Student: The binder covers a patch of helix, strand and loop on a glutaredoxin related protein from Bacillaceae, where hydrophobic side chains lie among charged ones.

The target is: MKIVLYSKENCCLCDEAKDILRELQVEWEEVDIYKDERLLERYHLMIPVIEMNGDIVAYGRIHKDVIRKRLQQIRSS

The starting antibody Fv is: VH: EVTLKESGPALVKPTQTLTLTCTFSGFSLATSGVAVGWIRQPPGKALEWLANILPGDPKNYNPSLKNRLTISKDTSKNQVVLTMTNMDPVDTATYYCARYRKKGLTVWGQGTMVTVSS VL: DIQMTQSPSSLSASVGDRVTITCLASEDIDDELAWYQQKPGKAPKLLIYAASNLLSGVPSRFSGSGSGTDYTLTISSLQPEDFATYYCQQLYTPLVTFGGGTKVEIK

This is the structural model for those sequences.
Amino acid sequence: MKIVLYSKENCCLCDEAKDILRELQVEWEEVDIYKDERLLERYHLMIPVIEMNGDIVAYGRIHKDVIRKRLQQIRSS
Amino acid sequence: EVTLKESGPALVKPTQTLTLTCTFSGFSLATSGVAVGWIRQPPGKALEWLANILPGDPKNYNPSLKNRLTISKDTSKNQVVLTMTNMDPVDTATYYCARYRKKGLTVWGQGTMVTVSS
Amino acid sequence: DIQMTQSPSSLSASVGDRVTITCLASEDIDDELAWYQQKPGKAPKLLIYAASNLLSGVPSRFSGSGSGTDYTLTISSLQPEDFATYYCQQLYTPLVTFGGGTKVEIK
């Protein structure tokens, strides 16, 4: 399973998303959207964005229950 | 140059469903990477955000209207569509579509006035 | 969602006056705030993004400041063409919300 967090520096919502991922004990790749103009234009209104296996599963204000349920779905399929 | 134009009925009866279309010129919706939103403004009143559709097809709705709104895109027609059910006279407003960029809502349509009355 | 409280709701001022409009967010929005100008019968026009950045072509008499929950739009020397309603908007979450607006009237 590949988990990607699209984020930026100095982002309170992004920190909350990382805390959720840590509490769920998953590994993730962090991508700073400000390092790529195409990512910035695509995701600036959405960050933080969590992708799992290339699919967007949550964005903006992220809730732990949503991530946990999606992890359970992927692991049981 | 990117332009947006709203289209739909000027008059709707109470309980009917409103369908509004935002047509884009100067870029293709098939090319991902843009967010589009709908905003309304009752006569003499404040702007009220309604819905948006984000890159990758996520959709967000104003919580006070969430069960009445549907937003979608039709890339073959270069359009974004808003549907609002169970219209009421209090929904009389000018309806705008707008394009989000990192700078905010940089391109707005001219707006379309929708009157809801018997 | 994030509530935006804008004040005053209206004001009257003379040409040349310094005008200050404030916007209070219900939580820290990390400078993700825009200011719009709307003239009667027209769509809103973006003035300032990310709290303090002027959009190209906006007169330098407009400025934005603030951080956290408190944000300010300032017009340093009010001009007759600045008669309009001004709105703030948070873009910190995808549920982007507007302030209630400030109508600026020229005495």

Tutor: The structures and outcomes we discuss are computed predictions, plausible but unverified by measurement. HC and LC mark the binder's heavy and light chains, each numbered sequentially; residues without a chain label are the target's.

Student: HC P55, in CDR-H2, rests against R42. How's binding affected by HC P55V?

Tutor: It isn't, really, in the prediction. Valine also meets R42, so either small nonpolar side chain seems adequate. Proline stays.

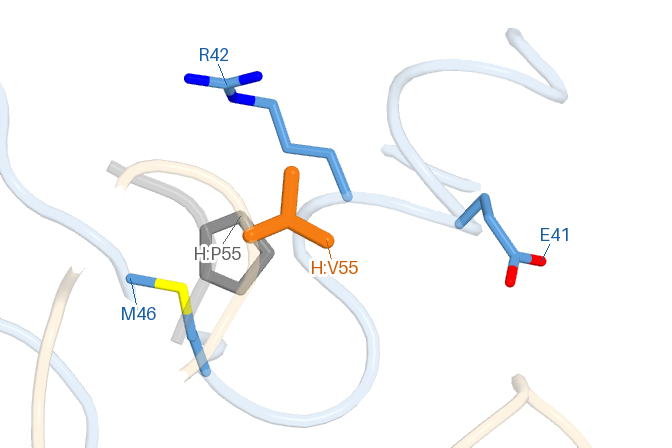
HC P55V near E41, R42 and M46, with the old side chain gray, the new one orange and target residues blue. In every panel, a dashed line is a polar contact in that particular model; a bond that most other predictions lack is treated as absent in the text.

Student: LC Y92, in CDR-L3, lies against L13 and hydrogen-bonds to its backbone. Weaker or stronger with LC Y92P?

Tutor: Weaker, as modelled. The mutant cannot be placed reliably, so its contacts are uncertain. Proline lacks tyrosine's aromatic ring and hydroxyl, which may explain the loss.

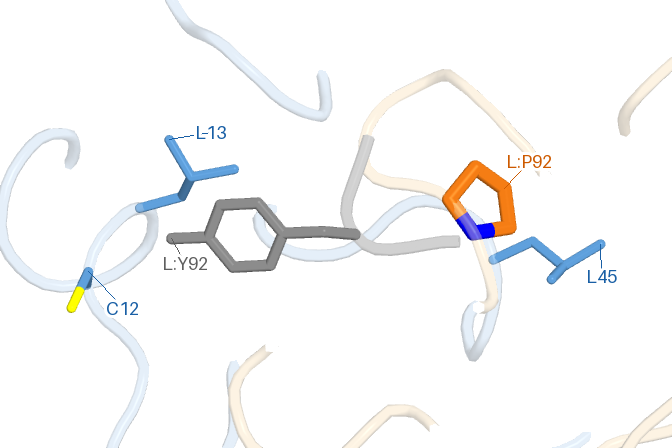
LC Y92P near C12, L13 and L45.

Student: HC S32, in CDR-H1, has no consistent contact, and LC T93, in CDR-L3, grazes L13 and R61. Is HC S32D/LC T93Q favourable or unfavourable?

Tutor: Neither; it is predicted to be neutral and isn't kept. Aspartate forms a salt bridge with R42, while glutamine only brushes L13, L45 and R61. LC L91 loses its contact with L45, perhaps offsetting the bridge.

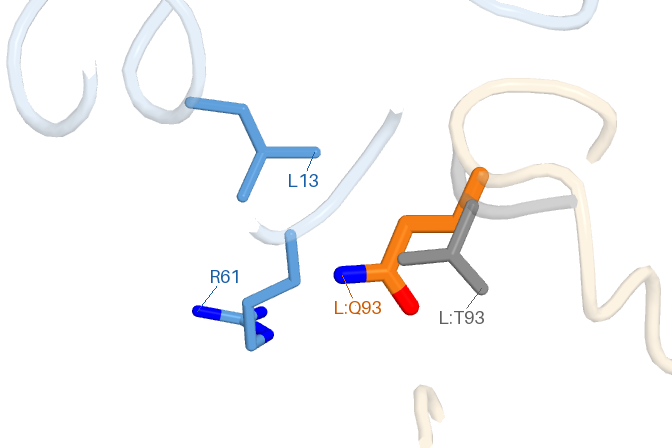
LC T93Q near L13 and R61.

Student: HC K102, in CDR-H3, meets H44 through packing and a backbone hydrogen bond. Is HC K102N an upgrade over the running best?

Tutor: No, it's a predicted sideways move, so lysine stays. Asparagine preserves both contacts, suggesting that neither needs lysine's charge.

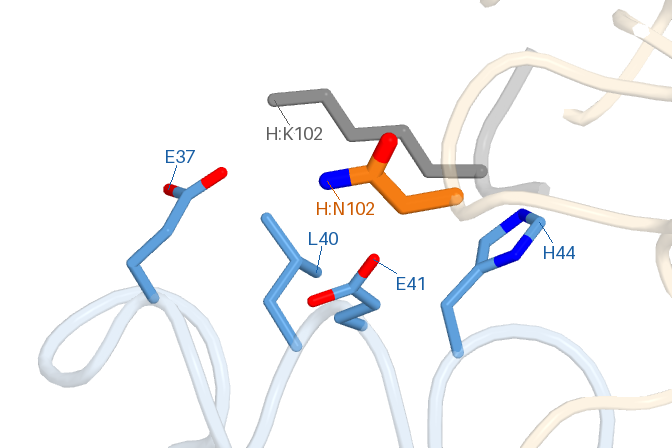
HC K102N near E37, L40, E41 and H44.

Student: LC D30, in CDR-L1, forms a salt bridge with K8. I need a binder at least as good as the running best. Does LC D30E clear that bar?

Tutor: Yes, and far surpasses it in predicted binding, becoming the running best. Glutamate trades the bridge for contact with C12 and a hydrogen bond to its backbone. The extra methylene probably brings the carboxylate within reach. The gain comes despite HC L54 losing contact with L45 and LC Y92 losing its hydrogen bond to L13.

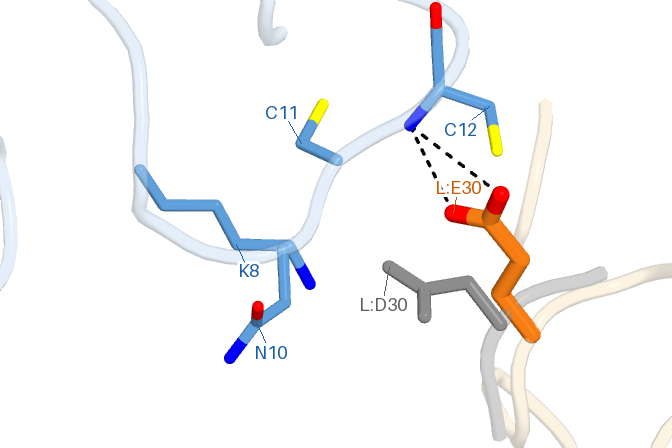
LC D30E near K8, N10, C11 and C12.

Student: HC K102 now makes a salt bridge with E37 and touches L40, alongside its H44 contacts. How's binding affected by HC K102P?

Tutor: Positively, by prediction, and the edit carries forward. Proline gives up the bridge and the backbone hydrogen bond, nestling against L40, E41 and H44. Its ring may fit this surface and stiffen the loop in a way that lysine and asparagine cannot.

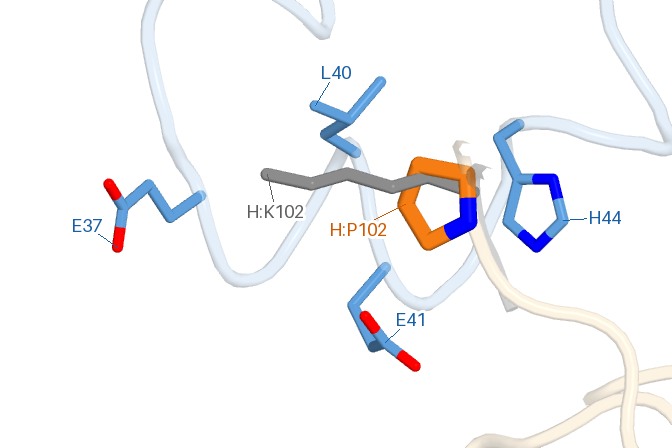
HC K102P near E37, L40, E41 and H44.

Student: HC K59, in CDR-H2, skims Y59. HC R101, in CDR-H3, lies against E41, forms a salt bridge with it and makes a backbone hydrogen bond to H44. Weaker or stronger with HC K59L/HC R101Y?

Tutor: Much weaker, as computed. Leucine still skims Y59, and HC P55 gains contact with M46, but tyrosine hardly reaches E41 or H44. Losing arginine's charge pairing is the likely cost, though the two edits aren't separated.

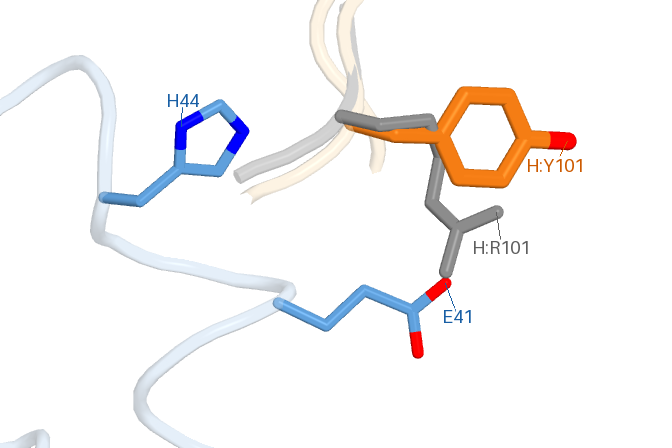
HC R101Y near E41 and H44.

Student: HC R101N/LC E27D replaces that same arginine and a CDR-L1 glutamate that forms a salt bridge with R61. Favourable or unfavourable?

Tutor: Strongly unfavourable, in the prediction. Asparagine merely brushes H44, and the shorter aspartate finds no lasting partner. HC V34 gains contact with E41, while LC P94 loses G60. Both salt bridges disappear, which probably explains the drop, but neither edit can be blamed alone.

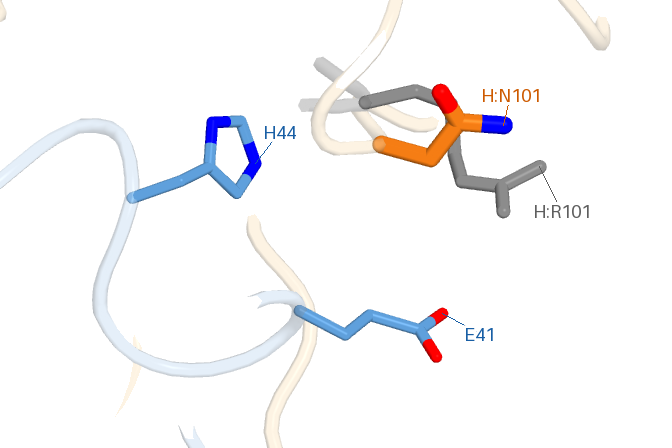
HC R101N near E41 and H44.

Student: HC P102 sits against L40, E41 and H44, while LC V96, in CDR-L3, grazes L45. Is HC P102H/LC V96I an upgrade?

Tutor: No, it's a predicted downgrade. Histidine keeps those neighbours and adds a hydrogen bond to E41 and a backbone one to H44; isoleucine still grazes L45. However, HC R99 loses a salt bridge with E41. That loss, or a looser loop, might outweigh the new bonds, and isoleucine could contribute too.

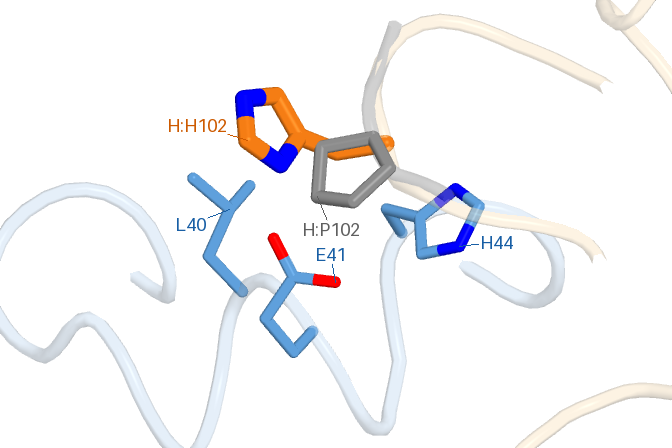
HC P102H near L40, E41 and H44.

Student: HC P58, in CDR-H2, touches Y59, and LC P94, in CDR-L3, touches Y59 and G60. Does the HC P58L/LC P94A mutant at least match the running best?

Tutor: Yes, it is predicted to surpass it, and both edits carry forward. Leucine spans I56 and Y59, while alanine only skims L45 and Y59. HC P55 gains M46, and HC N60 stops packing against Y59. Wider hydrophobic coverage by leucine is a plausible reason, but the credit belongs to the pair.

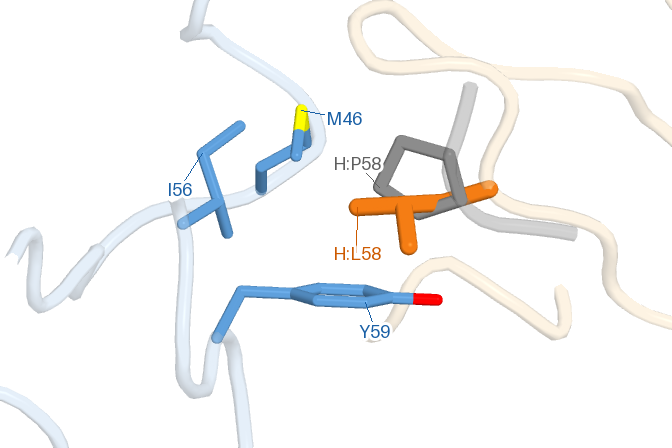
HC P58L near M46, I56 and Y59.

Student: HC L54, in CDR-H2, nestles against M46 and Y59. How's binding affected by HC L54K?

Tutor: Very negatively, as modelled. Lysine touches L45, M46 and Y59 and hydrogen-bonds to Y59, while LC L91 loses L45. Placing a charge among these hydrophobic side chains probably costs more than the bond repays.

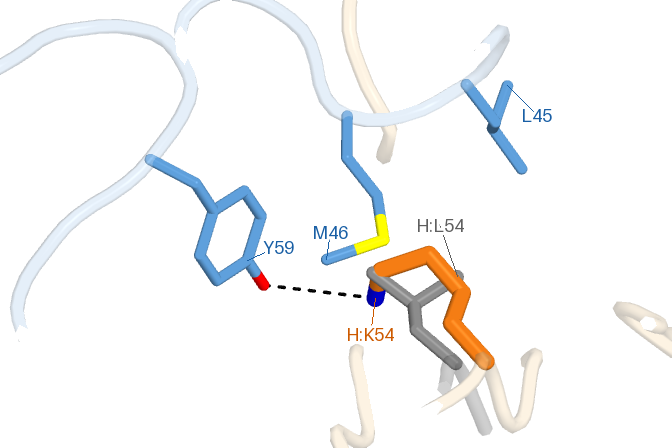
HC L54K near L45, M46 and Y59.

Student: LC E30 touches C12 and hydrogen-bonds to its backbone. Weaker or stronger with LC E30R?

Tutor: Weaker, by prediction. Arginine still touches C12 but hydrogen-bonds to N10 instead. Its side chain is a donor, so it probably cannot replace glutamate as an acceptor for the backbone.

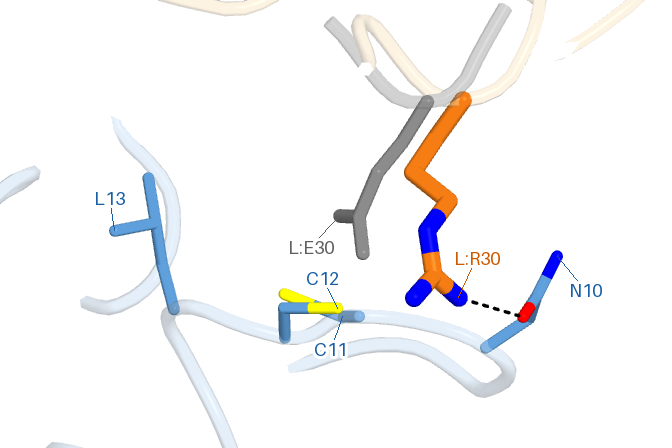
LC E30R near N10, C11, C12 and L13.

Student: LC E30I replaces the same glutamate beside C12. Is that favourable or unfavourable?

Tutor: Unfavourable, as computed. Isoleucine lies against N10 and C12 without a hydrogen bond. Taken with aspartate and arginine, this suggests that the position needs both an acceptor and enough reach.

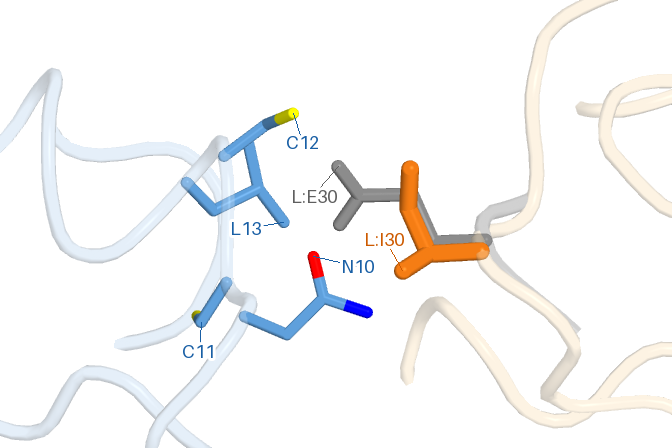
LC E30I near N10, C11, C12 and L13.

Student: HC N60, in CDR-H2, hydrogen-bonds to Y59. Is HC N60E an upgrade over the running best?

Tutor: Yes, it's a predicted upgrade, and it is kept. Glutamate retains the bond and also leans on Y59, while LC A94 settles against L45. The longer side chain may let bonding and packing coexist.

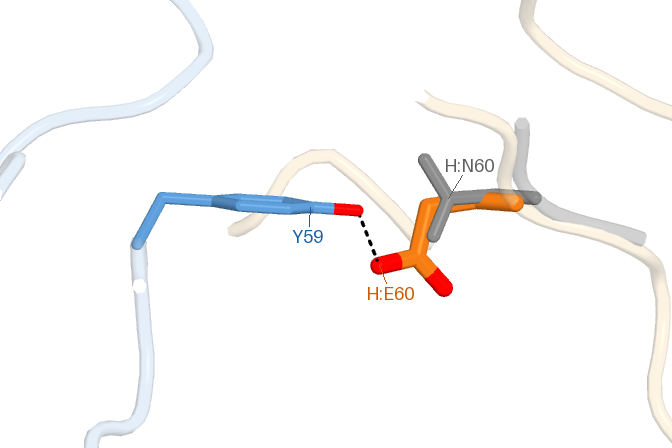
HC N60E near Y59.

Student: HC L54 still contacts M46 and Y59. I need a mutant no worse than the running best. Does HC L54R clear that bar?

Tutor: No, its predicted binding falls far short. Arginine retains only M46, while HC P55 loses M46 and LC A94 loses L45. As with lysine, a long, positively charged side chain seems ill suited to this hydrophobic patch.

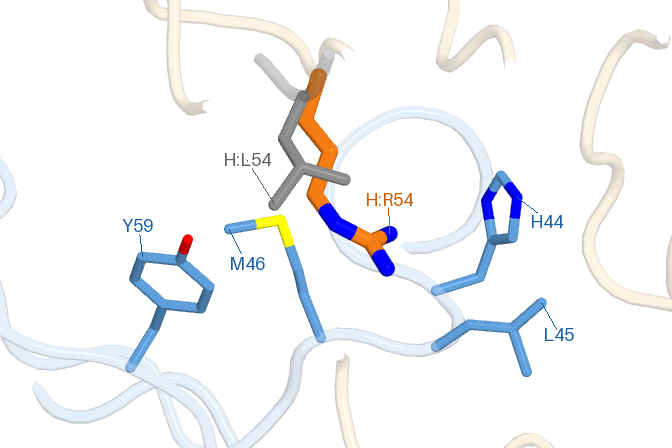
HC L54R near H44, L45, M46 and Y59.

Student: Which design is best overall?

Tutor: The one carrying HC P58L/HC N60E/HC K102P/LC D30E/LC P94A. It is predicted to bind far better than the start, with a confidently modelled interface.

Its sequence is: VH: EVTLKESGPALVKPTQTLTLTCTFSGFSLATSGVAVGWIRQPPGKALEWLANILPGDLKEYNPSLKNRLTISKDTSKNQVVLTMTNMDPVDTATYYCARYRPKGLTVWGQGTMVTVSS VL: DIQMTQSPSSLSASVGDRVTITCLASEDIEDELAWYQQKPGKAPKLLIYAASNLLSGVPSRFSGSGSGTDYTLTISSLQPEDFATYYCQQLYTALVTFGGGTKVEIK

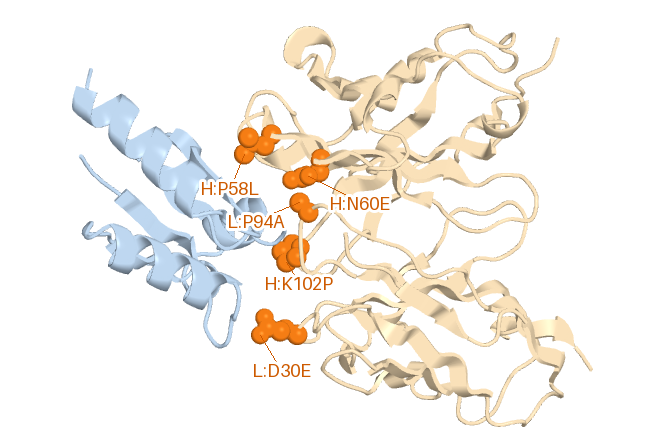
The whole final complex, with the target pale blue, the binder pale orange and side chains that differ from the start as orange spheres.

Student: So what does this target want from a binder?

Tutor: The predictions favour hydrophobic cover for L45, M46, I56 and Y59. HC L54 and HC L58 share Y59 and reach M46 and I56 respectively, while HC Y100, LC L91 and LC A94 meet L45. They also favour proline at HC 102 against L40, E41 and H44, and tyrosine at LC 92 against L13.

Among polar contacts, they favour glutamate at LC 30 for the C12 backbone, glutamate at HC 60 for Y59, and arginine at HC 101 for E41. LC E27 and LC E32 pair with R61 and K8, though the individual worth of these three salt bridges is not isolated.

They argue against positive charge at HC 54, proline at LC 92, and aspartate, arginine or isoleucine at LC 30. Replacing HC R101 also looks risky, and an added hydrogen bond or salt bridge does not by itself ensure better predicted binding.